Antibody Fv design against ribosomal protein bL17

The target is bL17, a protein of the large subunit of the bacterial ribosome.

Target sequence: MRHKVAGRKLGRSSGHRRALFRNLITELFRHRRITTTEAKAKAVRSEAEKLITVAKNSLGKESDVHERRQVLKTVTDAEVVRELFERIAPEYKDRPGGYTRIIKLGPRQGDAAPMAILELVE

Starting Fv: VH: EVQLVESGGGLVQPGGSLRLSCAASGFTISSYMMSWVRQAPGKGPEWVANIYRRSGRTHYVDSVKGRFTISRDNAKNSLYLQMNSLRAEDTAVYYCARESKDGRSLDYWGQGTLVTVSS VL: DIQMTQSPSSLSASVGDRVTVTCRASEFIYNLLNWYQQKPGKAPKVLIYAMNKLQSGVPSRFSGSGSGTDFTLTISSLQPEDFATYYCQQSYSYVWTFGQGTKLEIK

This is the structural model for those sequences.
């Protein structure tokens, strides 16, 4: 069913959204918080928690190569990948989920877009 | 009931060192982000440093970076501020304060301990 | 650092008056603005957090409002126990900063 590959027709818009999405996730792991729209915060939250779980799955294994390759599809900055595996994921070793929280900030100036902070839970 | 009790303040010469302590009761200190806040005579409060509950990450106001060290001892349920290379402008009442669970205010404060830096 | 500027520095008012205190941030801080009350010889006590949320146990005559850089604390009917110094504080940045204070005195 090739007509259901409609995402490929949106490739450029999809690619721009994916690049912005990857940047937001990378900045979240780098700074442990980001300020963005509520919609983007919710989308980033879902993927960021999946990536934390991937990194946690490597804890106690002889090798984390598989997990690092999986994360690198989204987070290409090697220092941030190191931060995720060596500091962030171990902090959540005994936590089954809920690694992030969203704090609603209200509308921004200009277009009144609803804003939020997405941050790693301490 | 939540209580924070500071101690270790006193008179010290410029260039000297002092270690402040804060004994917490009524809550587990490692479950909250904790701060030191100071208030010079006749001035508003100035946030000095915090320590994160889980990671132990720390942040400092620029004027104390490299001179002050915040730490905690979870077994003693206590917070500390090691102050080195003290200056006259460090003279203040020093408060131990607890950050609220939503992470955006200081909901409990001790009564403070006075530090005077004078020759 | 985000500078917090309060106005006025001091204010005289009578019991029963409606009073307002203002606070301006040097940068846009959204709703991450707190208000504290301090009485002589005591530590500050939080009244309002997140711009307009009332701390538990604080009387409903206290309220907060704002616009991301300009914030107001309102006491709708001043009581004798409200004579104190009031501080605003931003919690948006990693380095929290306070205003210089507004002293509220009895007329």

The site spans a strand surface, including R33, R101, I103, L105 and E119, and the neighbouring region around R32, E91, Y92, R95 and the C-terminal E122. Numbering is sequential along each chain. Binder residues carry VH or VL, and unlabelled residues are the target's. All structures and binding effects here are computed predictions, not laboratory measurements.

Each mutant is built on and compared with the reference, the best design so far, which is initially the starting Fv.

1. Changing Y to R at VL position 94, in CDR-L3, decreases predicted affinity. The tyrosine lies against R33 and hydrogen-bonds to the H31 backbone. The mutant cannot be placed reliably on the target, so the cause is uncertain, and the substitution is dropped.

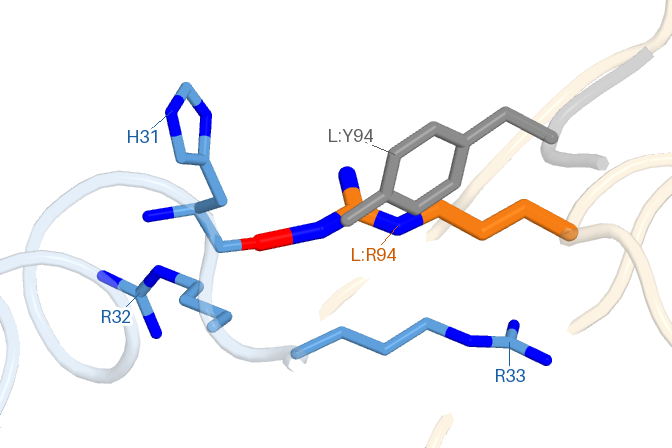
VL Y to R at position 94 near H31, R32 and R33, with the old side chain gray, the new one orange and target residues blue. Here and below, any dashes link polar atoms that lie close in one sampled model; some don't hold up in repeat predictions, and the text doesn't count them.

2. With Y to G at VH position 52, in CDR-H2, predicted affinity increases. The tyrosine rests on E122, which glycine only grazes. VH R54 loses its packing on E122 and VH S55 a hydrogen bond to it, but VH M33 now meets that residue and VH R53 bonds to it backbone to backbone. Removing the ring probably lets the target's terminus settle against the loop. This mutant becomes the reference.

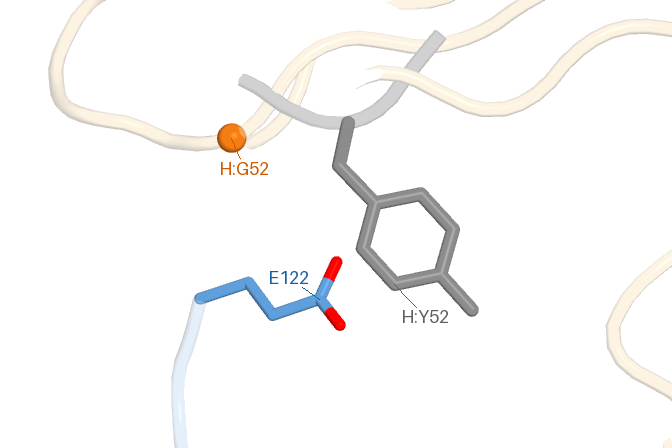
VH Y to G at position 52, shown with E122.

3. R to L at VH position 57, in CDR-H2, gives a much poorer predicted binder. Arginine packs against R32 and E122 and forms a salt bridge with E91. Leucine touches all of these but cannot pair with a carboxylate, and VH M33 also loses E122. The salt bridge seems to be worth more than relief from the like charge of R32.

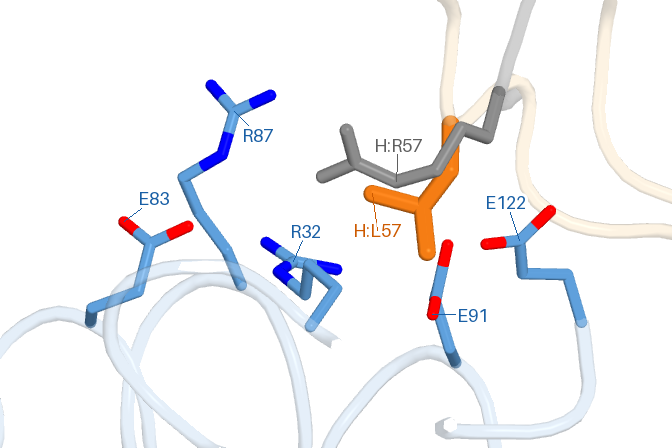
VH R to L at position 57 among R32, E91 and E122.

4. G to S at VH position 103, in CDR-H3, leaves predicted affinity about the same. Glycine only brushes R101 and serine makes no lasting contact, so the added hydroxyl has no evident partner. The reference stands.

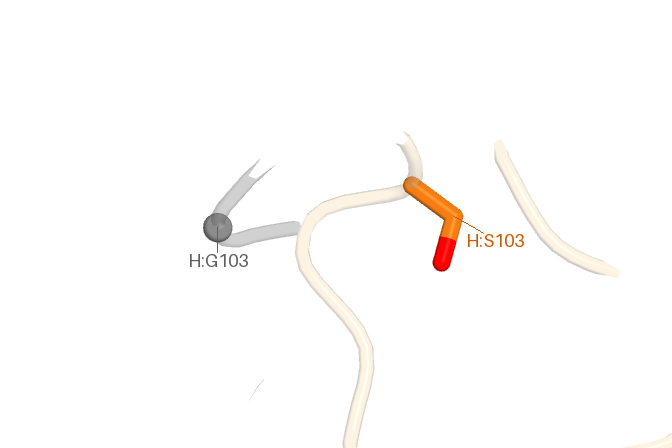
VH G to S at position 103, with the old binder overlaid on the new pose and no target residue near enough to draw.

5. Predicted affinity decreases sharply with G to L at VH position 52. Leucine packs against E122, and VH R54 gains contacts with E91, Y92 and E122. However, the backbone hydrogen bonds from VH R53 to E122 and VH K101 to R101 disappear, as does the packing of VH R57 on E122. Like tyrosine, leucine appears to fill space that the terminus needs.

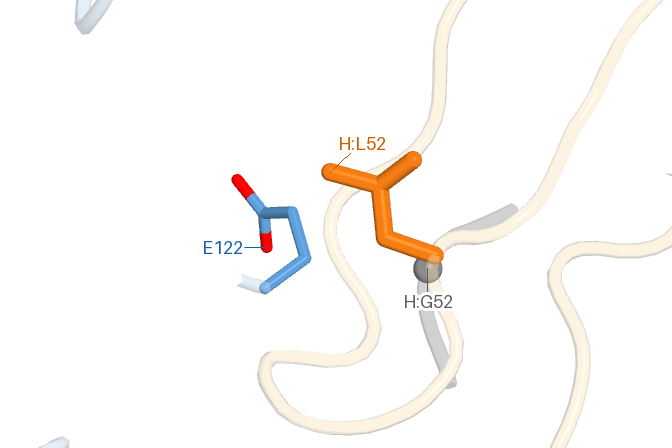
VH G to L at position 52 beside E122, with the old binder overlaid on the new pose.

6. Combining G to R at VH position 52, N to F at VL position 31 and Y to S at VL position 92 makes a far poorer predicted binder. In the reference, VL N31 in CDR-L1 touches L105, while VL Y92 in CDR-L3 packs against I117 and makes a backbone hydrogen bond with R33. The mutant has no dependable pose. Renewed bulk at VH 52 is a plausible cause, but the effects cannot be separated.

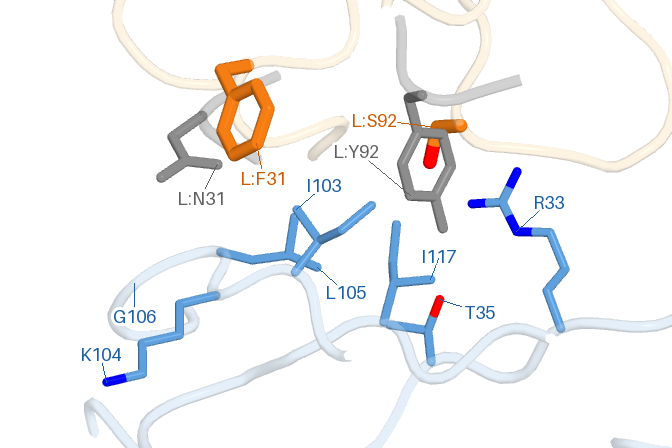
VL N to F at position 31 and Y to S at position 92, with R33, I103, L105 and I117.

7. R to I at VH position 54, in CDR-H2, yields a better predicted binder. Arginine hardly reaches E122, whereas isoleucine nestles against Y92, R95, V121 and E122. Both it and VH S55 gain backbone-to-backbone hydrogen bonds with E122, although VL Y94 loses its bond to H31. A branched hydrocarbon likely suits the aromatic and aliphatic surfaces here, and it brings no positive charge near R95. This is the new reference.

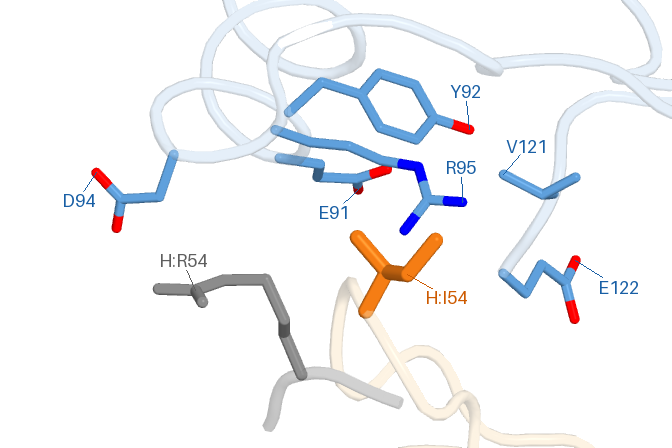
VH R to I at position 54 with Y92, R95, V121 and E122.

8. Predicted affinity is essentially unchanged by R to H at VH position 53, in CDR-H2. Histidine keeps the backbone bond to E122 and removes a like charge near R95, and VH G56 adds a backbone bond to E122. The position seems to work mainly through its main chain. Arginine stays.

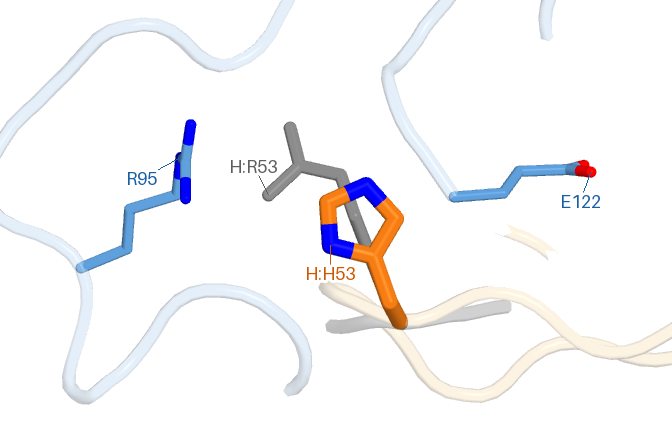
VH R to H at position 53 near R95 and E122.

9. Y to Q at VL position 94 makes little difference to predicted affinity. Packing on R33 gives way to a glancing contact with E122, and VL N31 gains a hydrogen bond to the L105 backbone. The reference is kept.

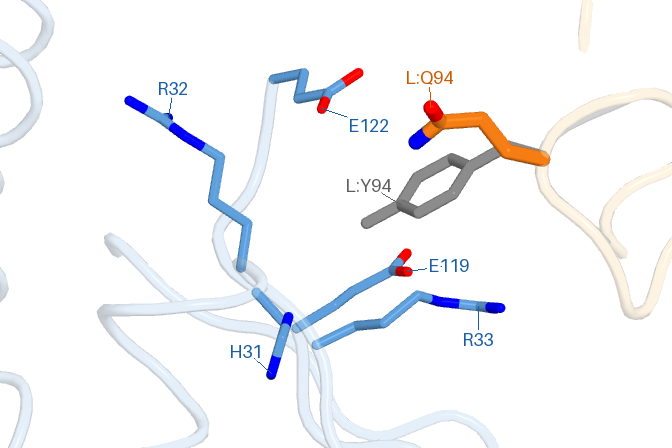
VL Y to Q at position 94 with H31, R33 and E122.

10. Y to N at VL position 94 also holds predicted affinity level. The short amide scarcely reaches R33. Together with glutamine, this suggests that the ring's packing contributes little in this reference, which again stands.

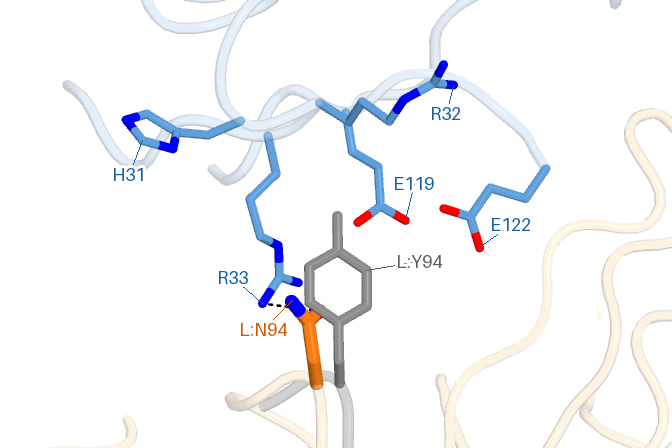
VL Y to N at position 94 with H31, R32 and R33.

11. When I to R at VH position 54 joins L to G at VL position 32 and S to T at VL position 93, predicted affinity decreases greatly. Arginine gives up the isoleucine's packing and backbone bond, and VH S55 loses a bond to E122. Glycine in CDR-L1 abandons I103 and L105, though VL Y92 now reaches L105. Threonine in CDR-L3, like serine, only skims R33. Lost hydrophobic contact in both regions is the likely cause, in unknown shares.

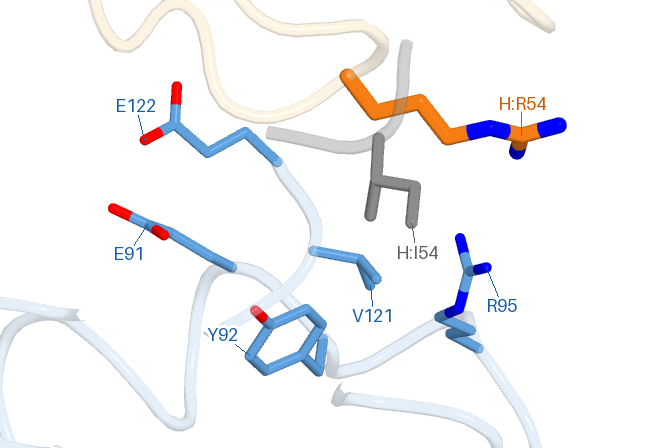
VH I to R at position 54 with Y92, R95, V121 and E122.

12. N to Y at VL position 31 produces neither a better nor a poorer predicted binder. Tyrosine keeps the L105 contact and adds a hydrogen bond to the K104 backbone. The contacts do not explain why this brings no gain, and asparagine remains.

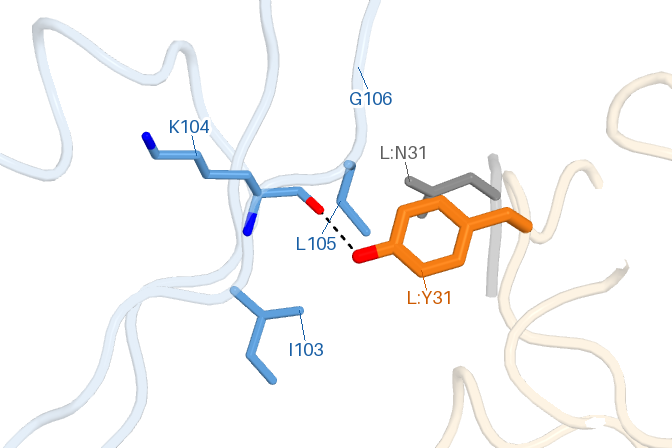
VL N to Y at position 31 beside K104 and L105.

13. The mutant with L to F at VL position 32 is a much poorer predicted binder. Phenylalanine keeps I103 and L105 and extends to I117, but VH R104 loses I103 and VL N31 loses L105. The larger, rigid ring may hold its neighbours off the strand surface.

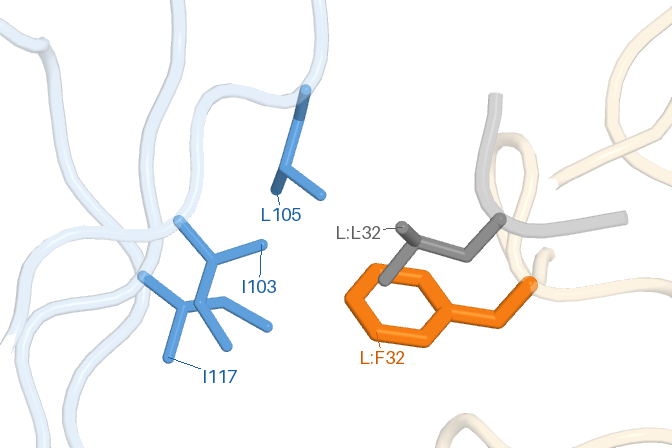
VL L to F at position 32 with I103, L105 and I117.

14. Together, M to Y at VH position 33, I to R at VH position 54 and Y to R at VL position 94 decrease predicted affinity. The CDR-H1 tyrosine keeps methionine's contact with E122, bonds to its backbone and reaches R101. VL R94 bonds to the H31 backbone and forms a salt bridge with E122, though it sits near the like-charged R33. VH R53 gains V121, but VH 54 loses its packing and backbone bond, and VH R57 stops packing on E91. Given mutant 7, losing isoleucine probably outweighs the gains.

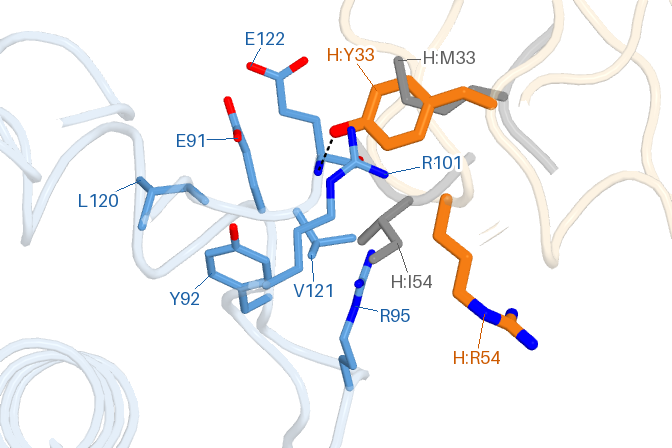
VH I to R at position 54 and M to Y at position 33, with Y92, R95, R101, V121 and E122.

15. S to T at VH position 100, K to D at VH position 101 and Y to R at VL position 94 together increase predicted affinity. In CDR-H3, neither residue at VH 100 holds a steady contact, but VH D101 makes a backbone hydrogen bond with R101, which lysine only grazes. Reversing the charge plausibly suits this basic surface. VL R94 trades packing on R33 for a bond to the H31 backbone, despite the like charge of R33. No substitution can be credited alone, and all are carried forward.

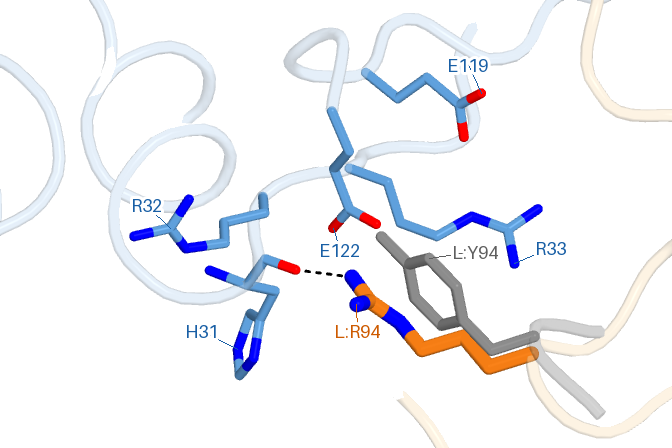
VL Y to R at position 94 with H31, R32 and R33.

Mutant 15 is the best design overall, a far better predicted binder than the start, with a confidently modelled interface. In VH it carries Y to G at 52, R to I at 54, S to T at 100 and K to D at 101, and in VL, Y to R at 94.

Final Fv: VH: EVQLVESGGGLVQPGGSLRLSCAASGFTISSYMMSWVRQAPGKGPEWVANIGRISGRTHYVDSVKGRFTISRDNAKNSLYLQMNSLRAEDTAVYYCARETDDGRSLDYWGQGTLVTVSS VL: DIQMTQSPSSLSASVGDRVTVTCRASEFIYNLLNWYQQKPGKAPKVLIYAMNKLQSGVPSRFSGSGSGTDFTLTISSLQPEDFATYYCQQSYSRVWTFGQGTKLEIK

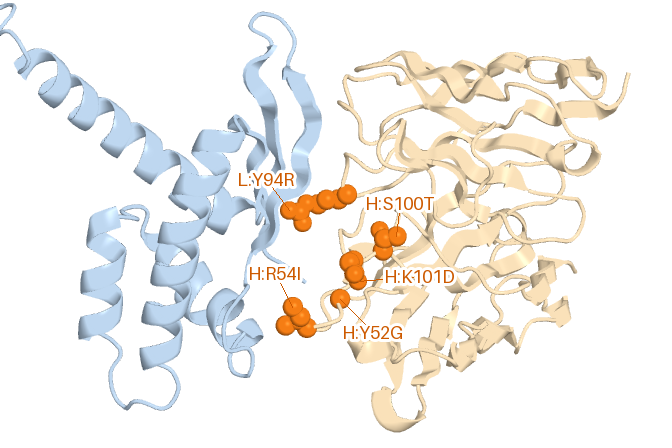
The final complex, with the target pale blue, the binder pale orange and side chains that differ from the start as orange spheres.

The predictions favor a CDR-H2 that holds E122 through backbone hydrogen bonds. That calls for glycine at VH 52 to leave room, a branched hydrophobe at VH 54 against Y92 and V121, and arginine at VH 57 to pair with E91. On the strand surface they favor a medium aliphatic side chain at VL 32 against L105. The final model also has VL Y30 and VL Y92 packing on this surface and VH R104 pairing with E119, though none is tested alone.

Aspartate at VH 101 and arginine at VL 94 are supported only in combination with each other and VH T100, and that arginine also appears in poorer predicted binders. VH 53, VH 103 and VL 31 tolerate the single substitutions tried. The predictions argue against bulk at VH 52, arginine at VH 54, loss of the charge at VH 57 and an aromatic ring at VL 32.